Mutations in an antibody Fv against a Chitinophaga pinensis T9SS type A sorting domain-containing protein

Target, a T9SS type A sorting domain-containing protein from Chitinophaga pinensis (possibly a single domain of it): MGKDAHTMGKNILLYPNPAQSSIRFQFSAQQARMSIFDAVGRQVVPASVIYAGQAIDISQLPTGVYLIQLDINGKKTVKHLLKTAE

Starting Fv, with the heavy and light chains each numbered sequentially: VH: QVQLQESGPGLVKPSETLSLTCTVSGGSISESIYLWGWIRQPPGKGLEWIGSIHIIGITVYNPSLKSRVTISVDTSKNQFSLKMNSMTAADTAVYYCARINVGIYDDSGHPPENAELYWGQGTLVTVSS VL: QSALTQPPSVSGAPGQRVAISCTGSSANIGADTQVHWYQQLPRTAPKLLIYGNNKRPSGVPDRFSGSQSGTSASLVITGLQPEDEADYFCQSVDTSKNMRVFGTGTKVTVL

Backbone model:
Amino acid sequence: MGKDAHTMGKNILLYPNPAQSSIRFQFSAQQARMSIFDAVGRQVVPASVIYAGQAIDISQLPTGVYLIQLDINGKKTVKHLLKTAE
Amino acid sequence: QVQLQESGPGLVKPSETLSLTCTVSGGSISESIYLWGWIRQPPGKGLEWIGSIHIIGITVYNPSLKSRVTISVDTSKNQFSLKMNSMTAADTAVYYCARINVGIYDDSGHPPENAELYWGQGTLVTVSS
Amino acid sequence: QSALTQPPSVSGAPGQRVAISCTGSSANIGADTQVHWYQQLPRTAPKLLIYGNNKRPSGVPDRFSGSQSGTSASLVITGLQPEDEADYFCQSVDTSKNMRVFGTGTKVTVL
């Protein structure tokens, strides 16, 4: 008996937020596919596989608001990121 | 199949506020892979982007309109809305709502077919005394 | 407001080839941007014709093709048909203004 697909997104944490140079995700699955989009939906970081607690370098992203999509077992969830100056 | 339908007054007096609503059917406004946007087209002229909203509350507005535009969502009614203050005759246009799919891109960053705008039917708004 | 530049009109006889240019700047048409094209019949909403610079959605005839090079994009219609008479708009994202921008529009007339 598995969880409802809607509940998986509620257990995903992005930190820190705001962030300057790096971020991490907390989630219970083995891995996720991460993509980063700007606030108008343009992809700025191509999809790649990430693991829970992995440090993700965002130092090259300009200051602004980003939408980060995680795909975990086919279920897509979006978290927002506020990127600030270092 | 998703459908978008604009509703609101067809006539607005100068200096008053336009209020339009877009009703989404055949799909959910709460799906996180979409942005919801507004576009206008003055009669016989080109298209102008107004702005967009994501369900988590992130808005982006055309800088030339930002001071008088608000876009919001109402998840209980599966709707999103446009308010535009201080209307003038120059604001007479057909107003379209739209869905933008920010879904999964392939490994090369190419968008899927449905990453483009999906348009509503359009509603004419005339600003006249 | 900024717009992508298109010729106001082009025309051709049935069966001929027409091309529509869409000219921008590095902020809105470049190596990392995608240009989309829409067909707008009178008093209707625009309909997607070409996405991702050069891809055709299902149901769009192969006589429509798109390309992008430098800060310009092009829509080509071969084998022009009377039903192709419409307005055509290009669209991209302007990264300096953080917004979607449209071309000025081109009326295609079939002679």

All structures and binding effects described here come from computer predictions of the complex, and none has been measured.

In this binder, mutating heavy V to L at position 102, in CDR-H3, is predicted to boost binding greatly. Valine only grazes target F37 and G41, whereas leucine, one carbon longer, settles against both. The extra reach probably lets it bury the phenylalanine ring and the backbone left exposed at the glycine. Heavy W49, in the framework, also gains a contact with target V40. This variant becomes the baseline.

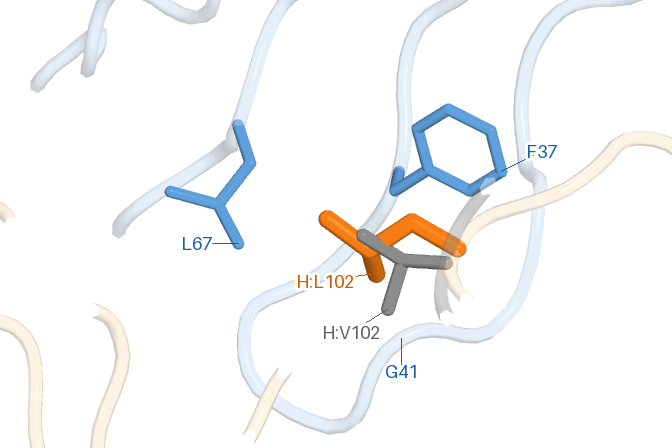
Heavy V to L at position 102 beside target F37, G41 and L67, with the old side chain gray, the new one orange and target residues blue. The close-ups each come from a single predicted structure, whose polar contacts are dashed; the text follows the consensus of the predictions, so the two can differ.

If the binder undergoes heavy L to G at position 102 and light T to P at position 95, its complex with the target is expected to form far less readily. No reliable binding arrangement emerges. Glycine removes the side chain that covers target F37 and G41, while proline constrains CDR-L3 where threonine rests against target R42. Either could be damaging, and this variant cannot separate them. Neither is kept.

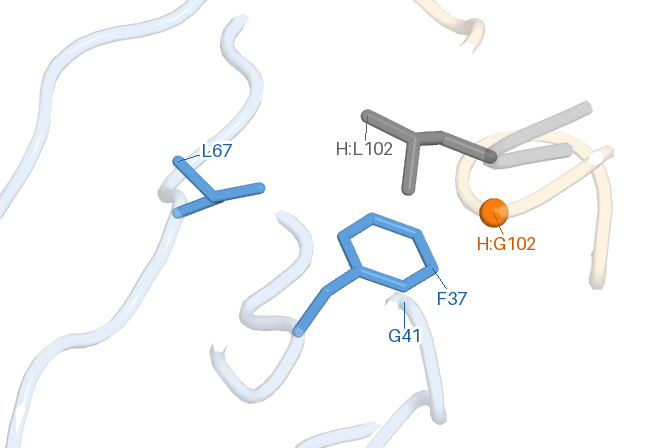
Heavy L to G at position 102, with target F37, G41 and L67.

The variant with heavy H to Y at position 54 and light V to P at position 93 is predicted to bind the target much worse. In the baseline, heavy H54 in CDR-H2 lies against target L67 and V78, and light V93 in CDR-L3 meets target V40 and R42. The variant cannot be placed on the target with any certainty. A larger ring may crowd the first site, or proline may distort the loop at the second. Both mutations are dropped.

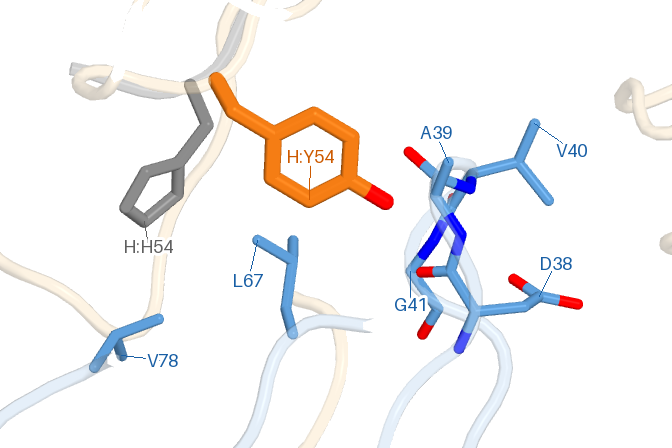
Heavy H to Y at position 54, overlaid on the baseline pose, with target D38, A39, V40, G41, L67 and V78.

If heavy L to Q at position 102 is made, predicted binding to the target is much poorer. Leucine's contacts with target F37 and G41 give way to a complex with no dependable geometry. Glutamine is of broadly similar size, so polarity is the likely problem: its amide would have to shed water to sit on a largely nonpolar surface. Leucine stays.

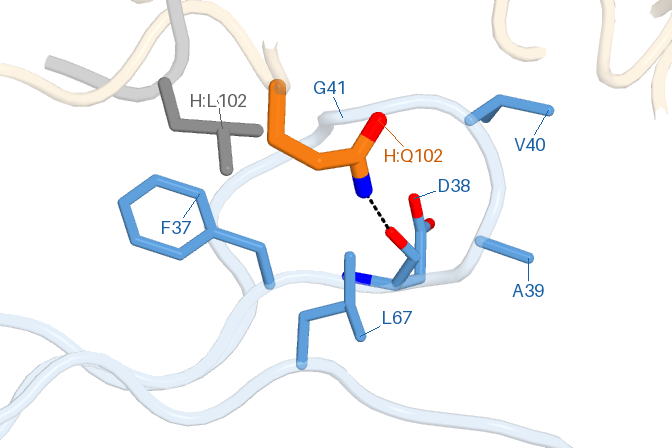
Heavy L to Q at position 102, with target F37, D38, A39, V40, G41 and L67.

Our model estimates that heavy E to D at position 31 leaves binding about the same. Neither residue at this CDR-H1 position touches the target consistently. The mutation shortens the side chain and preserves its negative charge, which the interface apparently does not sense. The baseline keeps glutamate.

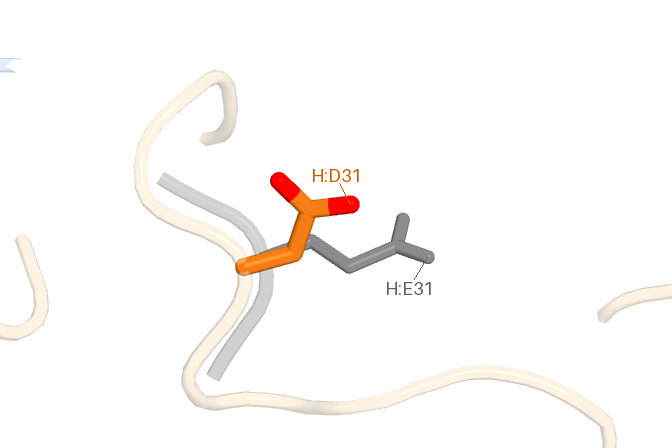
Heavy E to D at position 31, with no target residue near enough to show.

In this binder, light R to L at position 100 reduces predicted binding. The CDR-L3 arginine donates a hydrogen bond to the backbone of target V40. Leucine has no side-chain donor and only brushes that residue. The binder shifts, bringing heavy Y105 against target A47 and heavy N114 against target R42, but these new contacts do not appear to make up for the lost bond. The mutation is not kept.

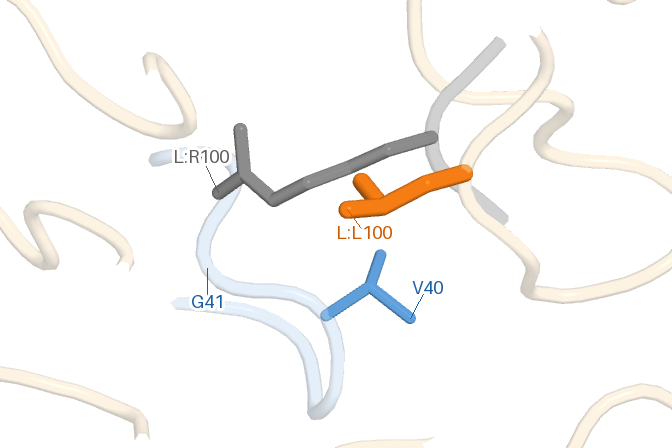
Light R to L at position 100, with target V40 and G41.

If the binder undergoes light N to L at position 98, its complex with the target is expected to form more readily. Asparagine at this CDR-L3 position makes only marginal contact with target V40, while leucine lies against both target D38 and V40. A nonpolar side chain probably suits the valine better than an amide does, and here it displaces no hydrogen bond to the target. This variant is the new baseline.

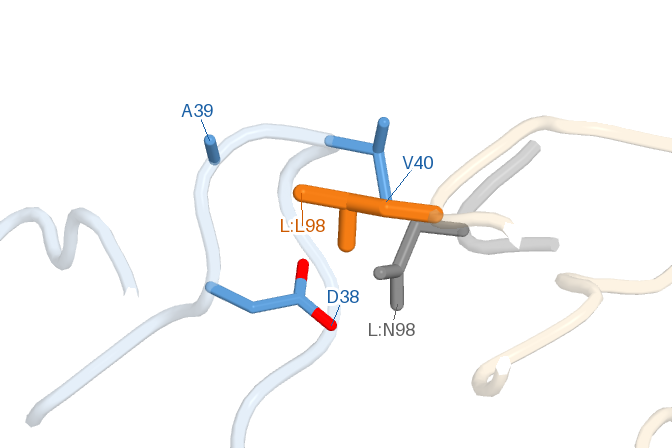
Light N to L at position 98, with target D38, A39 and V40.

The light R to T variant at position 100 is predicted to bind the target much worse. The hydrogen bond to the backbone of target V40 again disappears, leaving only a glancing contact, although heavy D107 gains a salt bridge with target R33. Threonine can donate a hydrogen bond but is probably too short to make this one. Taken with the leucine variant, this suggests that the position needs both length and a donor. Arginine is retained.

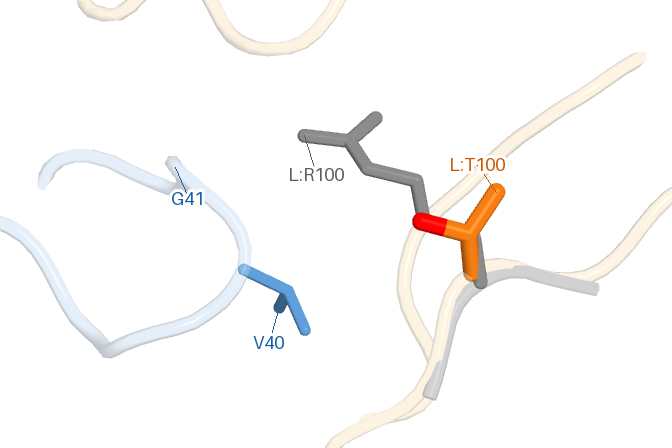
Light R to T at position 100, with target V40 and G41.

If heavy I to S at position 56 and heavy I to V at position 58 are made together, predicted binding to the target is better. Both CDR-H2 side chains shrink. Position 56 gives up target K79 but still meets H80, and position 58 gives up target L67 but holds V65 and H80. Meanwhile heavy S32 gains a hydrogen bond to the backbone of target V78, and heavy L102 reaches the same valine. Less bulk may let the binder sit closer to this strand, though neither mutation can be credited alone. Both enter the baseline.

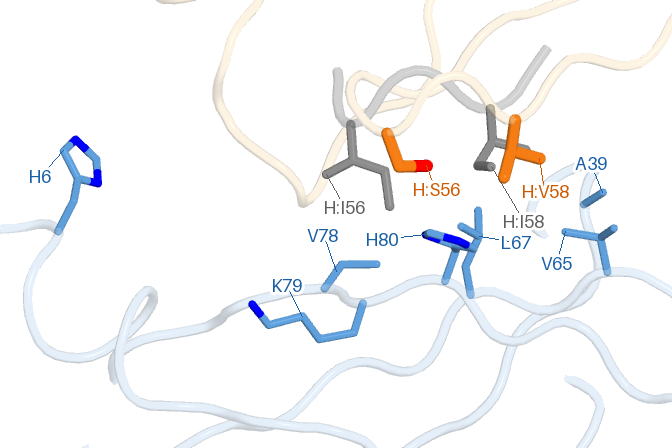
Heavy I to S at position 56 and I to V at position 58, with target H6, A39, V65, L67, V78, K79 and H80.

Our model estimates that heavy L to V at position 35 sharply diminishes binding. Leucine, in CDR-H1, presses against target V40. Valine loses that contact and only skims target L67, and a salt bridge gained between heavy D107 and target R33 does not compensate. As both side chains are nonpolar, the shorter reach and different branching of valine are the likely cause. The baseline is unchanged.

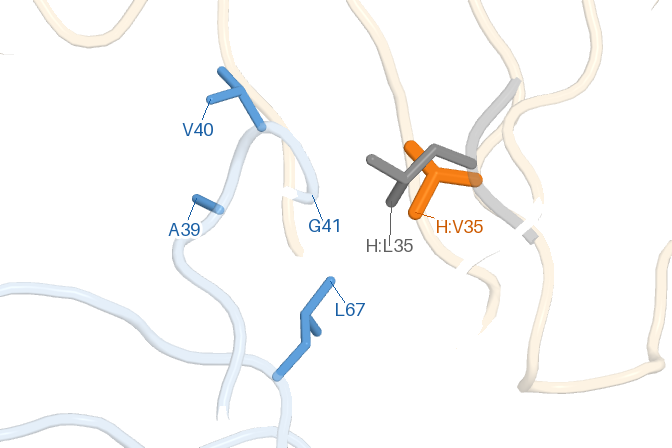
Heavy L to V at position 35, with target A39, V40, G41 and L67.

In this binder, heavy L to D at position 35 is predicted to reduce binding severely. The model finds no convincing way to dock the variant. Aspartate replaces the nonpolar partner of target V40 with a short, charged group that is probably costly to bury there. Leucine stays.

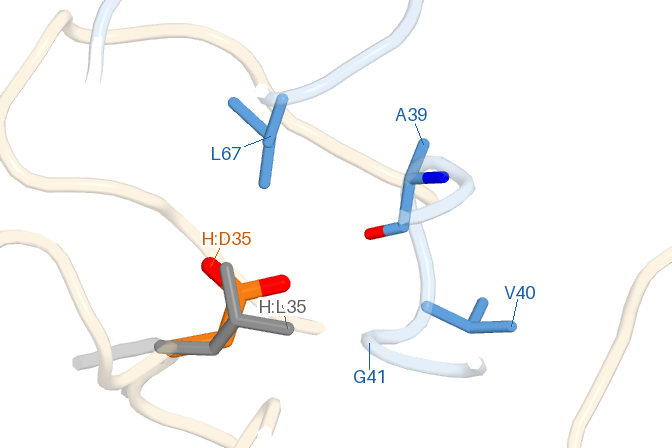
Heavy L to D at position 35, overlaid on the baseline pose, with target A39, V40, G41 and L67.

If the binder undergoes heavy H to F at position 54 and heavy Y to E at position 105, its complex with the target is expected to form far less readily. Phenylalanine meets target A39, V65, L67 and H80 but loses histidine's contact with V78. In CDR-H3, tyrosine lies against target Q43 and hydrogen-bonds with its backbone, whereas glutamate makes a backbone hydrogen bond to target Q69 instead.

The binder moves as well. Heavy S32 gains a backbone hydrogen bond to target H80, and heavy L102 and I104 pick up target V40 and L67, respectively. However, heavy I33 leaves target K76, and heavy L35 and W49 both leave target V40. The new contacts seem a poor exchange for the old, but either mutation could drive the shift. Neither is carried forward.

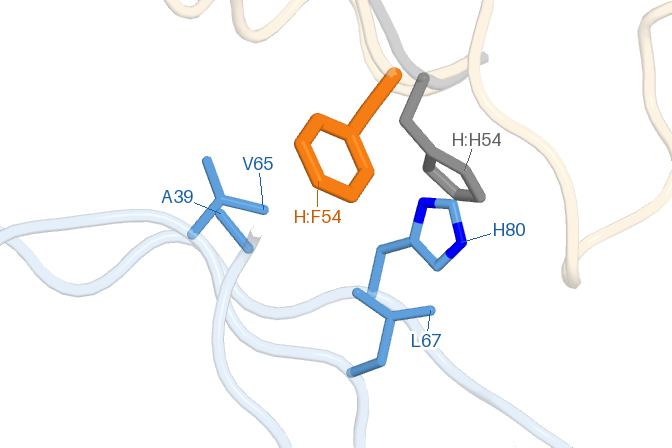
Heavy H to F at position 54, with the baseline binder overlaid on the new pose and target A39, V65, L67 and H80 shown.

The heavy L to A variant at position 102 is predicted to bind the target much worse. In the current baseline, leucine touches target F37, G41, L67 and V78 and makes a backbone hydrogen bond to target Q69. Alanine retains only a faint contact with Q69. Its methyl group is nonpolar but presumably far too small to fill the space between these residues. The mutation is dropped.

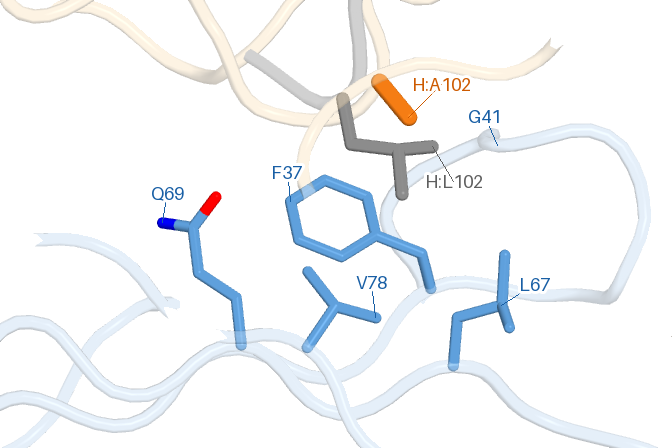
Heavy L to A at position 102, with target F37, G41, L67, Q69 and V78.

If heavy L to Y at position 102 is made, predicted binding to the target is much poorer. Tyrosine still reaches target F37, G41, L67 and V78, but the backbone hydrogen bond to target Q69 is gone. Heavy W49 also loses target V40, and light D32 loses its backbone hydrogen bond to target R42. The bulky ring may hold the surrounding parts of the binder away from the target. Leucine remains in the baseline.

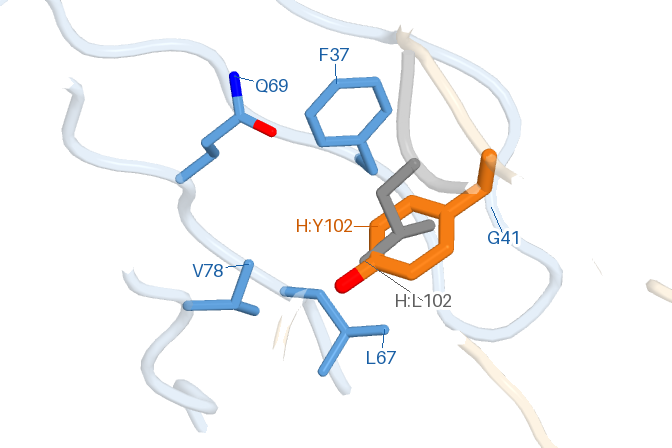
Heavy L to Y at position 102, with target F37, G41, L67, Q69 and V78.

Our model estimates that heavy H to W at position 54 greatly diminishes binding. Histidine fits against target L67 and V78, but with tryptophan no trustworthy complex is found. The double ring is probably too large for this space. That reading agrees with the tyrosine and phenylalanine variants, although each of those carries a second mutation. Histidine is kept.

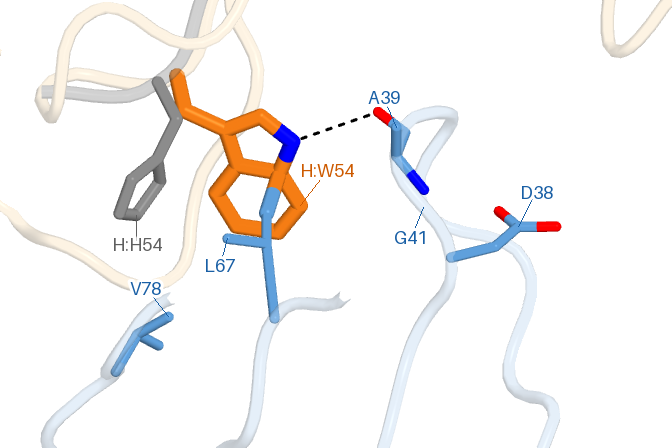
Heavy H to W at position 54, with target D38, A39, G41, L67 and V78.

In this binder, heavy V to Y at position 60 is predicted to reduce binding by a wide margin. The CDR-H2 valine rests on target A39 and V40. Tyrosine keeps A39 and adds a hydrogen bond to the backbone of target V65, but it loses V40 and the binder adopts a different pose. The original arrangement probably has no room for the ring. Valine is retained.

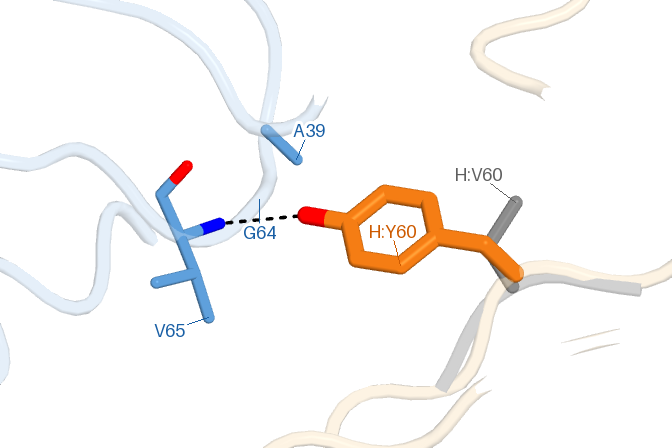
Heavy V to Y at position 60, with the baseline binder overlaid on the new pose and target A39, G64 and V65 shown.

If the binder undergoes heavy V to Y at position 58, its complex with the target is expected to form far less readily. Valine touches target V65 and H80, while tyrosine keeps only V65. A compact side chain may fit between the two better, though this modest change in contacts does not fully explain so large an effect. The mutation is not kept.

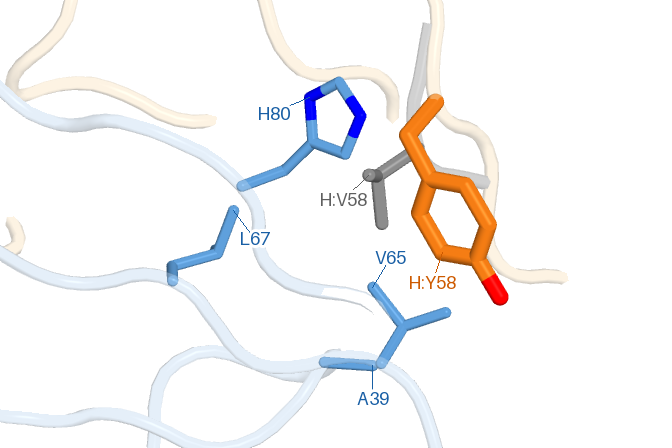
Heavy V to Y at position 58, with target A39, V65, L67 and H80.

The light S to R variant at position 96 is predicted to bind the target about as well. Neither side chain makes lasting contact with the target, so this CDR-L3 position seems able to take extra length and a positive charge with little consequence. The baseline keeps serine.

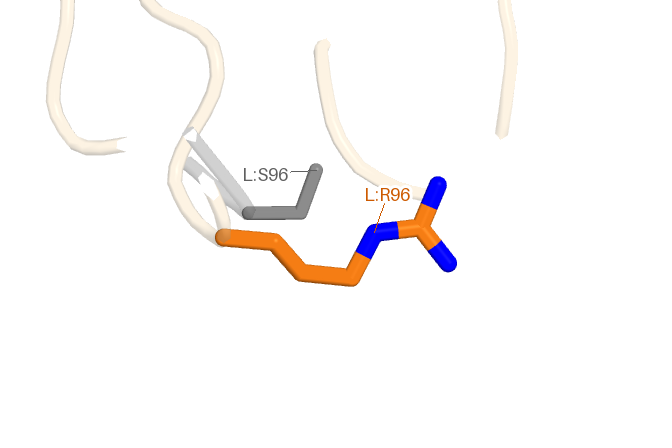
Light S to R at position 96, with no target residue near enough to show.

The best design overall carries heavy V to L at position 102, I to S at position 56 and I to V at position 58, along with light N to L at position 98. It is predicted to bind far better than the starting Fv, and its interface is modelled with confidence.

Final sequence: VH: QVQLQESGPGLVKPSETLSLTCTVSGGSISESIYLWGWIRQPPGKGLEWIGSIHISGVTVYNPSLKSRVTISVDTSKNQFSLKMNSMTAADTAVYYCARINLGIYDDSGHPPENAELYWGQGTLVTVSS VL: QSALTQPPSVSGAPGQRVAISCTGSSANIGADTQVHWYQQLPRTAPKLLIYGNNKRPSGVPDRFSGSQSGTSASLVITGLQPEDEADYFCQSVDTSKLMRVFGTGTKVTVL

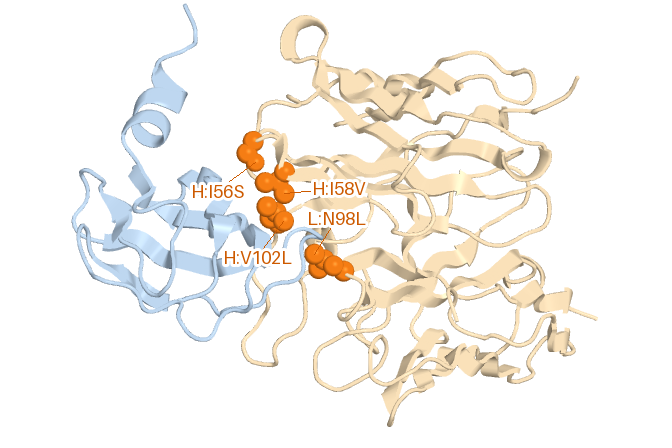
The whole final complex, with the target pale blue, the binder pale orange and side chains that differ from the start as orange spheres.

The predictions favor a binder that surrounds target V40 with nonpolar side chains and covers the neighboring strands with residues of closely matched size. Heavy L35, W49 and V60 and light V93 and L98 all meet V40, while light R100 supplies a long hydrogen-bond donor for its backbone. Heavy 102 favors leucine, which spans target F37, G41, L67 and V78. Valine and alanine appear too small there, glutamine too polar and tyrosine too bulky.

In CDR-H2, the predictions favor compact residues: heavy H54 against target L67 and V78, the heavy S56 and V58 pair by target V65 and H80, and heavy V60 against target A39 and V40. Hydrogen bonds involving backbone atoms link heavy S32, L102 and Y105 to target V78, Q69 and Q43, respectively, and light D32 to target R42, though their separate contributions are untested.

The changes to avoid, by these predictions, are large aromatic rings at heavy 54, 58, 60 and 102, a shorter or charged residue at heavy 35, and loss of the arginine at light 100. The substitutions at heavy 31 and light 96, which make no consistent contact with the target, offer no predicted gain.